# Reading a minibinder interface on a putative quinol monooxygenase, residue by residue

The target is a putative quinol monooxygenase from Celeribacter; the sequence shown may be only one domain of it.

Target: MYKFIITIDLQKDTRDMILARAPAAQKATREEPGCIAYDFYTCTDNPDRLVFVETWRDEAAHAEHMEYEHTKSFIAFHEQFHKSLTFETINIASPTD

The binder is an 85-residue minibinder, and this is the sequence the work starts from.

Starting binder: HERAREALARLEREADEFLARLEATIRSGEPGTLELNLRAADGDTFDVHVNLPASEPGSPPQWGVLWMVRRALRAWLRRVRARIQ

Computed backbone of the complex, before any changes:
């Protein structure tokens, strides 16, 4: 199981434009066969921060996600407002030992 | 204006070097933590932090991470360039 936590700090007053597009991005991504979870969060005390928490079956599922037009289109939209980009990727292995 | 263009050239070089390191890390499949902190002449900043786990055997490289980081860096650098002119 593969988890992404993406933290983005934004230029002032751009959050709501991105959030307006979030329902369509969530719907399209959650329909992908390898998507386990795809959620957006706001920070309670920082209105210019978004956190994307994504859970994928494996690395291959996430690689396929990056090839969809809905993914590329959403990223192309919000990338213009970034002030910082933090990627945390976590590979959750099945317990065997 | 000449100093501003030289400062921008340094930022672009730093970004390219970071992207090359990120690409090499992704291609290797080795775990890694990479950080880039850019500061434009006008005080605007752009920060990148990437933490990559070791790739699972047989899994494709995480080229999507490189793609997103490259685009975000280049979008920020275009905004810096526009403010110089």
């Amino acid at each position: 199981m593969y988890k992404f936590i993406i933290t983005i700090d934004l230029q002032k007053d751009t959050r709501d434009m991105i959030l307006a597009r979030a329902p369509a991005a969530q719907k399209a991504t959650r329909e992908e066969p390898g998507c386990i979870a795809y959620d957006f969060y706001t920070c309670t005390d920082n209105p210019d921060r978004l956190v994307f928490v994504e859970t994928w079956r494996d690395e291959a599922a996430h690689a396929e996600h990056m090839e969809y037009e809905h993914t590329k289109s959403f990223i192309a939209f919000h990338e213009q407002f970034h002030k910082s980009l933090t990627f945390e990727t976590i590979n959750i292995a099945s317990p065997t030992d | 204006h000449e100093r501003a263009r030289e400062a921008l050239a340094r930022l672009e070089r730093e970004a390219d070097e970071f992207l090359a390191r990120l690409e090499a890390t992704i291609r290797s499949g080795e775990p890694g933590t990479l950080e880039l902190n850019l500061r434009a002449a006008d005080g605007d900043t752009f920060d990148v932090h990437v933490n990559l786990p070791a790739s699972e055997p047989g899994s494709p490289p995480q080229w999507g991470v490189l793609w997103m980081v490259r685009r975000a860096l280049r979008a920020w650098l275009r905004r810096v360039r526009a403010r110089i002119q």

All structures here are computed, and every change in binding is a prediction, not a measurement.

## The site and the starting contacts

The site combines a target strand, K83 to N91, with helix residues such as E59, H62, M66, I75 and E79, plus Y2 and F4 from another strand. It offers three things: a strand backbone open to pairing, a greasy patch (F4, M66, I75, L85, F87), and acidic side chains (E59, E79, E88).

The starting binder meets it with two elements. Its strand, around F46 to N51, pairs backbone to backbone with the target's K83, L85, F87 and T89. Its second helix, from P60 on, lays V65, W67, M68 and V69 over the greasy patch, while R71 forms a salt bridge with the target's E79. The loop between them sits near E59 and N91.

Each variant below is built on the working design, the best so far. A variant predicted to bind better replaces it; otherwise the working design stays as it was.

## The pairing strand and its neighbors

The first variant is V48F. V48 is on the binder's strand and makes only light contact with the target's L85. As a result of V48F, predicted affinity decreases. F48 does reach L85 and F87, and W67 and M68 pick up contacts too, but P60 loses A63 and V65 loses F87. The larger ring probably costs the helix some of its fit.

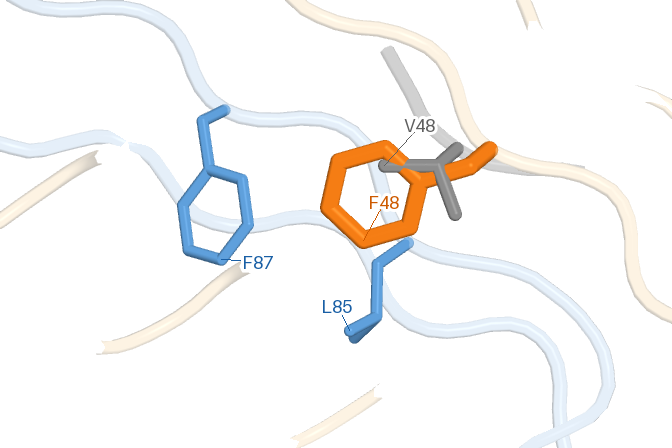
Close-up of V48F, with the old side chain in gray, the new one in orange and the target's L85 and F87 in blue. These views use one predicted model apiece and draw its polar contacts as dashes; some don't hold up in repeat predictions, and the text doesn't count them.

Next come F46A, E56P and R71E together. F46 covers the target's H82 and K83; E56 bonds to E59 through its backbone and to N91, though its charge matches E59's; R71 holds the salt bridge to E79. Note re this trio: it is predicted to weaken affinity for the target severely. A46 and P56 keep only faint contact with K83 and N91, and E71 hardly meets E79. At 71, the likely problem is an acid facing an acid, but the three substitutions can't be separated.

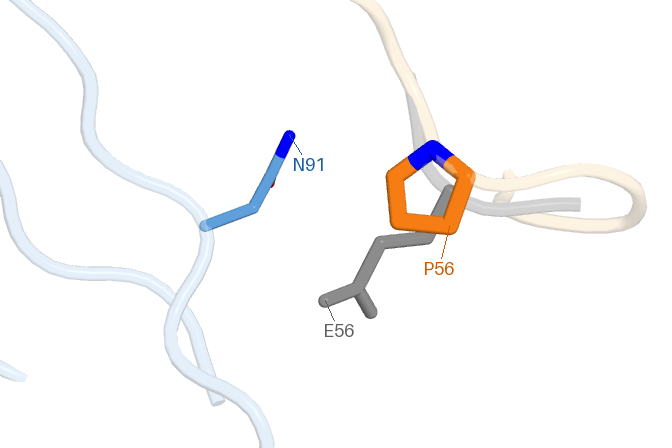
Close-up of E56P, with the old binder laid onto the new pose and the target's N91 shown.

Another triple is D47K, H49M and R79A. D47 and H49 both pair through their backbones, D47 with K83 and L85, H49 with L85 and F87; H49 also rests on T86. R79, far down the helix, bonds to the backbone of Q80 and H82. Against the target, this variant is predicted to perform worse than the working design. M49 keeps every contact, K47 loses its pairing with K83, and A79 touches nothing steadily. Losing the polar reach of R79 may matter, as may placing a lysine near K83.

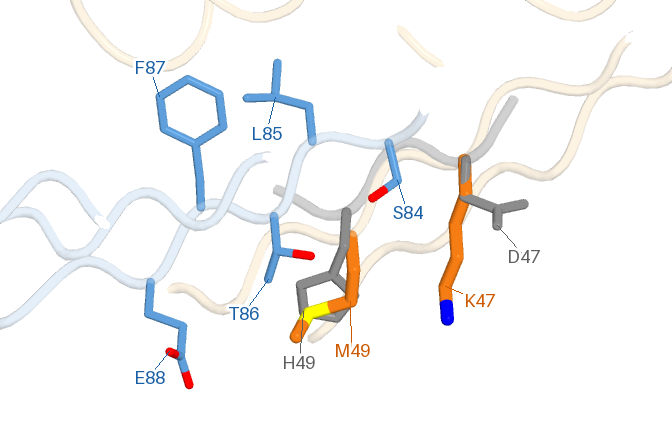
Close-up of H49M and D47K beside the target's S84, L85, T86, F87 and E88.

Then F46R, V48Q and L52D, all on the strand. F46 covers H82 and K83, while V48 and L52 lightly touch L85 and T89. Note on this set: predicted binding goes down, and by a lot. The computation finds no placement it can trust, so there are no new contacts to interpret. Three greasy side chains become polar or charged at once, which plausibly undermines the strand.

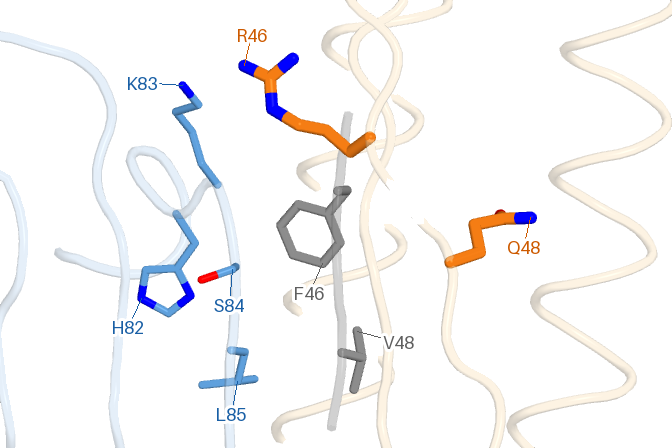
Close-up of F46R and V48Q, with the variant laid onto the earlier design's pose, near the target's H82, K83, S84 and L85.

## Where strand, loop and helix share the load

F46K, W67Y and A75S come next. F46 has its usual place over H82 and K83, W67 lies against K72 and I75, and A75 grazes E79. Carrying these three, the binder is probably weaker than the working design. K46 now bonds to the backbone of H82, Y67 touches M66 and I75 but not K72, and S75 sits against E79. Meanwhile N51 loses its contacts with E88. Swapping an aromatic ring for a lysine beside K83 is one plausible cost.

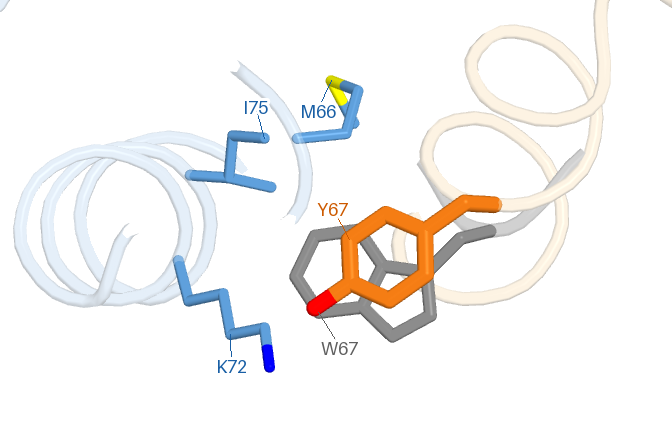
Close-up of W67Y with the target's M66, K72 and I75.

The next pair is E56L and A72D. E56 still bonds to E59 and N91, close to E59's matching charge; A72 brushes E79, H82 and L85. As a result of E56L and A72D, affinity is predicted to decrease. The pose shifts: L56 leans on N91 and A93, and V50 lets go of F87. D72 bonds to H82 but also lies close to E79, and that like charge is a reasonable suspect.

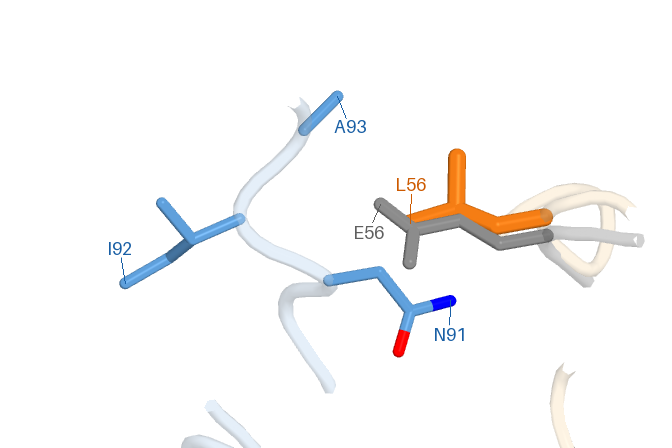
Close-up of E56L, with the old binder laid onto the new pose, near the target's N91, I92 and A93.

Now H49A, N51D and P61A. H49 pairs with L85 and F87 and rests on T86; N51 pairs with F87 and T89 and bonds to E88; P61, early in the helix, has no steady contact. Note re this variant: it is predicted to leave affinity about as it is, so the working design stays. A49 keeps all of H49's contacts. D51 pairs only with F87 and sits near E88's like charge, while A61 settles against Y2, E59 and H62. Gains at 61 may offset losses at 51.

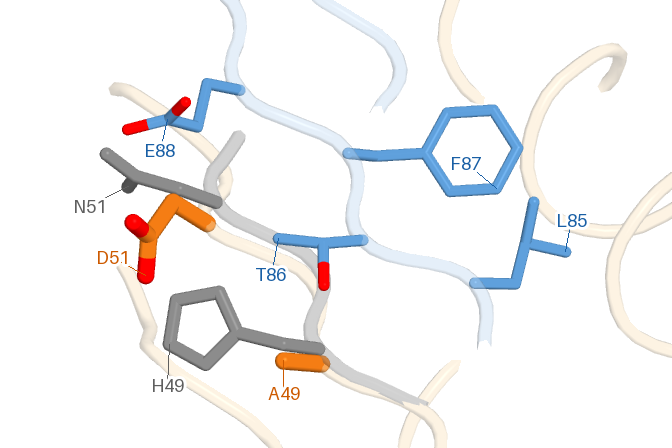
Close-up of H49A and N51D with the target's L85, T86, F87 and E88.

V48W and M68Q follow. V48 lightly touches L85, and M68, in the middle of the helix, covers I75, L85 and F87. Against the target, this variant is predicted to perform far worse than the working design. Again no trustworthy placement emerges, so the contacts explain nothing directly. A bulky ring at 48 is a plausible culprit, since F48 alone is also predicted to hurt.

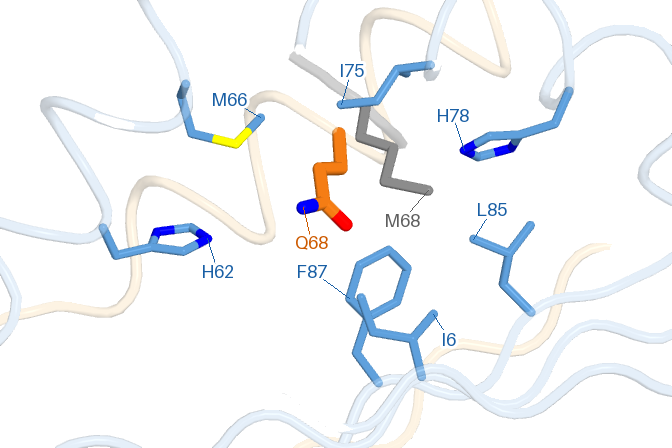
Close-up of M68Q with the target's I6, H62, M66, I75, H78, L85 and F87.

## The helix over the greasy patch

V65I is a single substitution. V65 sits on the helix against the target's F4 and F87. Note on V65I: predicted binding goes up, and I65 enters the working design. It touches the same two rings, and N51 even loses its bond to E88, so the contact list doesn't explain the gain. Isoleucine's slightly larger greasy surface is a reasonable guess.

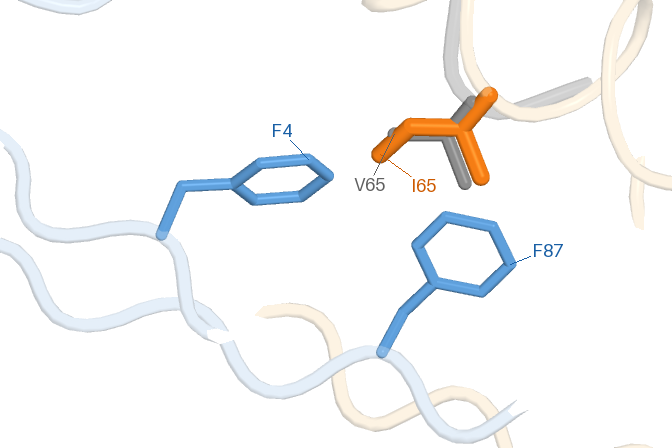
Close-up of V65I with the target's F4 and F87.

Next are D47T, E56R and P61A. D47 pairs with K83 and L85, E56 makes its backbone bond to E59 beside that residue's like charge, and P61 is idle. Carrying all three, the binder is probably stronger than the working design, and they are carried forward together. T47 keeps the pairing, R56 has no steady contact, A61 rests on Y2, E59 and H62, and D44 forms a salt bridge with K83. Removing an acid from beside E59 likely helps, though no single substitution can take the credit.

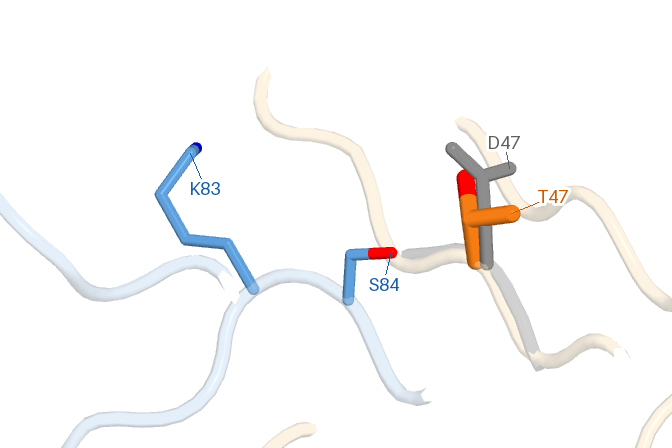
Close-up of D47T with the target's K83 and S84.

Then N51D, A61S and M68Q. N51 now pairs with F87, A61 touches Y2, E59 and H62, and M68 covers F4, I6, M66, I75 and F87. As a result of these substitutions, affinity is predicted to increase, and all three join the working design. D51 keeps the pairing, S61 adds a hydrogen bond to H62, and Q68 keeps only I75 and F87. The D44 salt bridge disappears. The new polar contact at 61 may outweigh what 68 gives up.

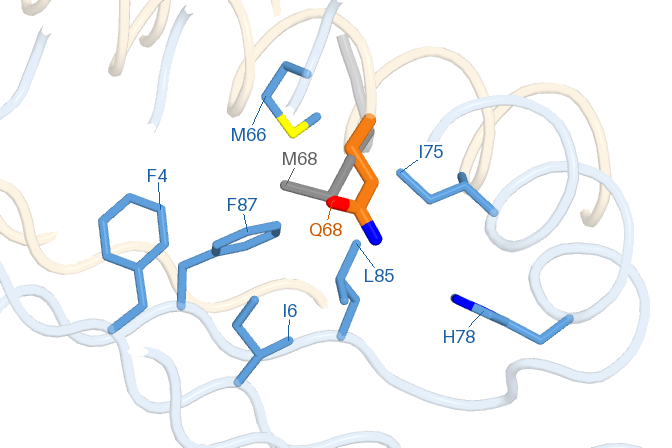
Close-up of M68Q with the target's F4, I6, M66, I75, H78, L85 and F87.

F46W comes with Q68M, which restores the starting residue. F46 covers H82 and K83; Q68 touches I75 and F87. Note re F46W and Q68M: together they are predicted to weaken affinity for the target. W46 keeps K83 but loses H82, while M68 touches the same residues as Q68. The larger ring at 46 may simply fit less well, but the pair is not separated.

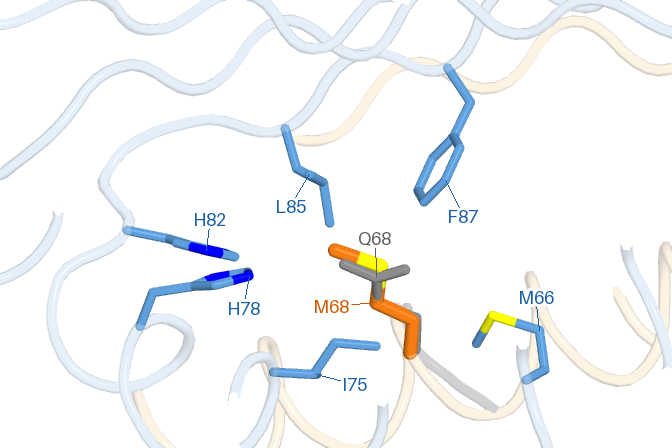
Close-up of Q68M with the target's M66, I75, H78, H82, L85 and F87.

## The loop and the head of the helix

The next trio is S59Y, S61A and V69L. S59 bonds to E59, S61 touches E59 and bonds to H62, and V69 sits on F87. Against the target, this variant is predicted to perform far worse than the working design. Y59 lies against E59 and A60 without the bond, A61 touches only E59, and L69 reaches both L85 and F87. Two small polar groups vanish from beside E59 and H62, which may explain the drop.

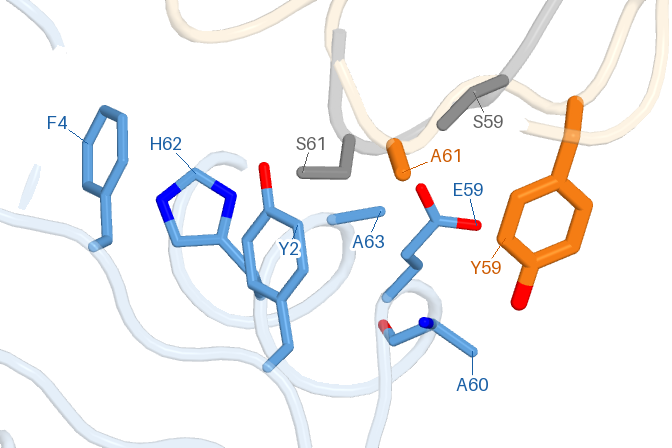
Close-up of S61A and S59Y with the target's Y2, F4, E59, A60, H62 and A63.

P53A and G64S come as a pair. P53, in the loop, rests on T89; G64, on the helix, just grazes M66. Note on P53A and G64S: predicted binding goes up, and both are carried forward. A53 bonds to T89 through its backbone, A54 does the same to N91, D51 regains its pairing with T89, and S64 sits against M66. Alanine's backbone can hydrogen-bond in ways proline's cannot, a likely part of the gain.

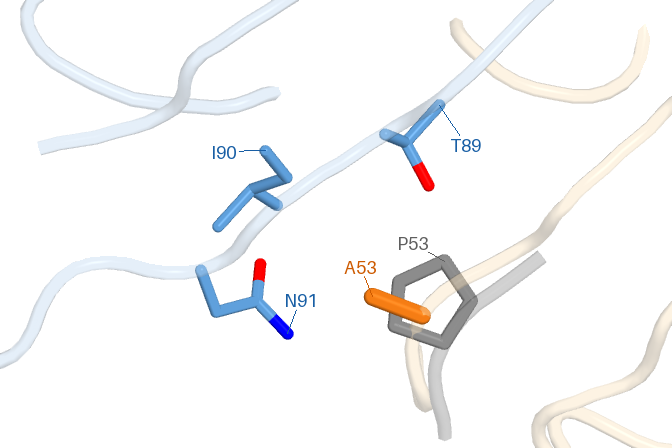
Close-up of P53A with the target's T89, I90 and N91.

A54V, S61Y and V69A follow. A54 bonds to N91 through its backbone, S61 now bonds to both Y2 and H62, and V69 sits on F87. Carrying these three, the binder is probably much weaker than the working design. V54 keeps its bond, and Y61 touches Y2, E59, H62 and T89 but loses both hydrogen bonds. A69 only grazes F87, and S55 loses its bond to E59. Tyrosine's bulk at 61 is a plausible cause.

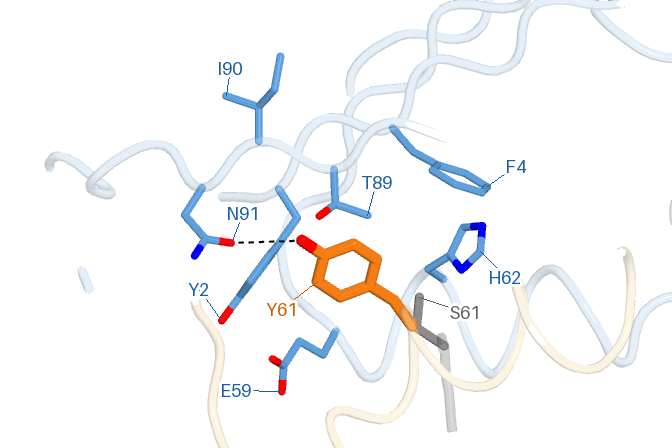
Close-up of S61Y with the target's Y2, F4, E59, H62, T89, I90 and N91.

## Single positions along the helix

R71V stands alone. R71 lies against E79 and forms a salt bridge with it. As a result of R71V, affinity is predicted to decrease sharply. V71 still touches E79, but the salt bridge is gone, and S61 loses Y2. Losing the positive charge opposite an acid is the likely reason.

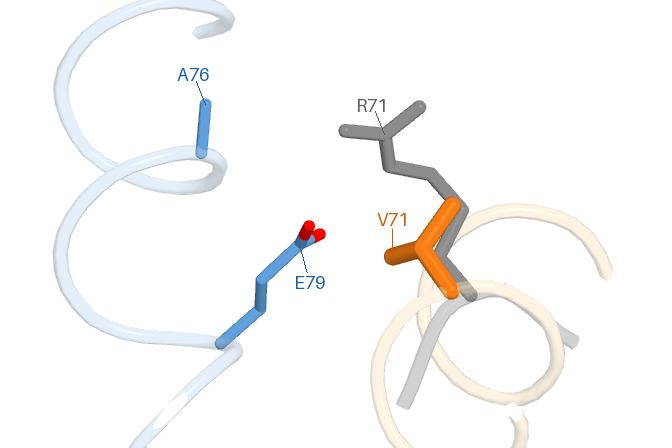
Close-up of R71V with the target's A76 and E79.

S61A is also a lone substitution. S61 bonds to Y2 and H62 and touches E59 as well. Note re S61A: it is predicted to weaken affinity for the target by a wide margin. A61 still rests on Y2, E59 and H62, but both hydrogen bonds are lost, along with S55's bond to E59. The missing hydroxyl is the natural suspect.

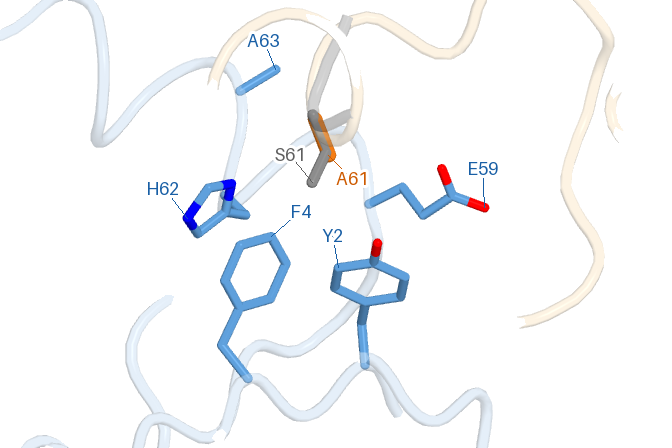
Close-up of S61A with the target's Y2, F4, E59, H62 and A63.

V69A trims a greasy side chain that sits on F87. Against the target, this variant is predicted to perform about on par with the working design, which stays unchanged. A69 merely grazes L85, and V50 loses F87 too. Other greasy contacts may compensate, though the contacts don't show how.

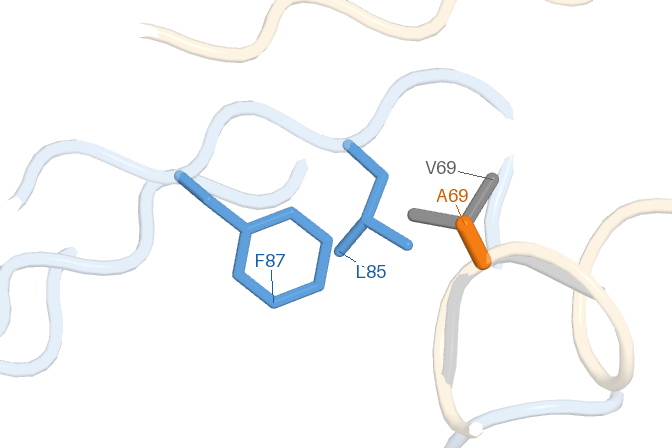
Close-up of V69A with the target's L85 and F87.

The overall best is therefore the working design set by P53A and G64S. Relative to the start it carries D47T, N51D, P53A, E56R, P61S, G64S, V65I and M68Q, and it is predicted to bind far more strongly.

Best design: HERAREALARLEREADEFLARLEATIRSGEPGTLELNLRAADGDTFTVHVDLAASRPGSPSQWSILWQVRRALRAWLRRVRARIQ

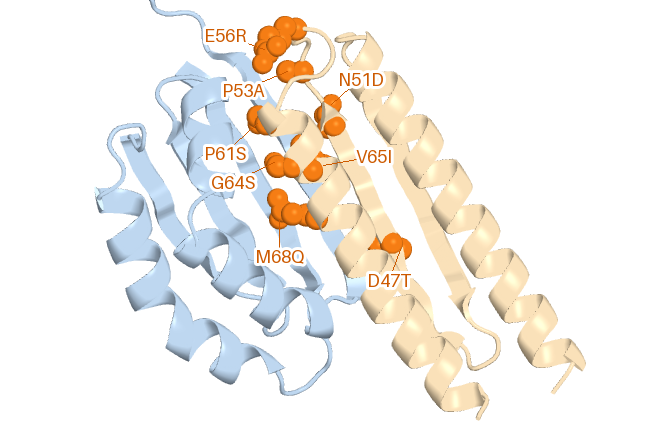
The whole final complex, with the target in pale blue, the binder in pale orange and the side chains that differ from the start as orange spheres.

## What this target wants from a binder

The predictions favor a binder strand that pairs with the target's K83 to T89 while keeping its side chains modest. Position 48 wants to stay small: phenylalanine alone is predicted to hurt. F46 looks worth keeping over H82 and K83, since alanine, arginine, lysine and tryptophan all appear in weaker variants, though never alone. At 47, threonine fits in a stronger combination and lysine in a weaker one.

On the helix, the clearest needs are R71, whose positive charge answers E79, and S61, whose small polar side chain bonds to Y2 and H62. Both lose heavily, by prediction, when replaced alone. Position 65 wants a branched greasy side chain against F4 and F87, with isoleucine favored over valine. Position 68 accepts glutamine in the better designs, but only alongside other changes, and 69 tolerates trimming to alanine.

In the loop, the predictions favor alanine over proline at 53, and arginine over glutamate at 56, each seen only in combination. Avoid adding acids near E59 or E79. Near E88 the rule is looser, as D51 sits in the best design. Above all, more contact is not automatically better: F48 and Y61 both touch more residues than what they replace, yet belong to variants predicted to bind worse.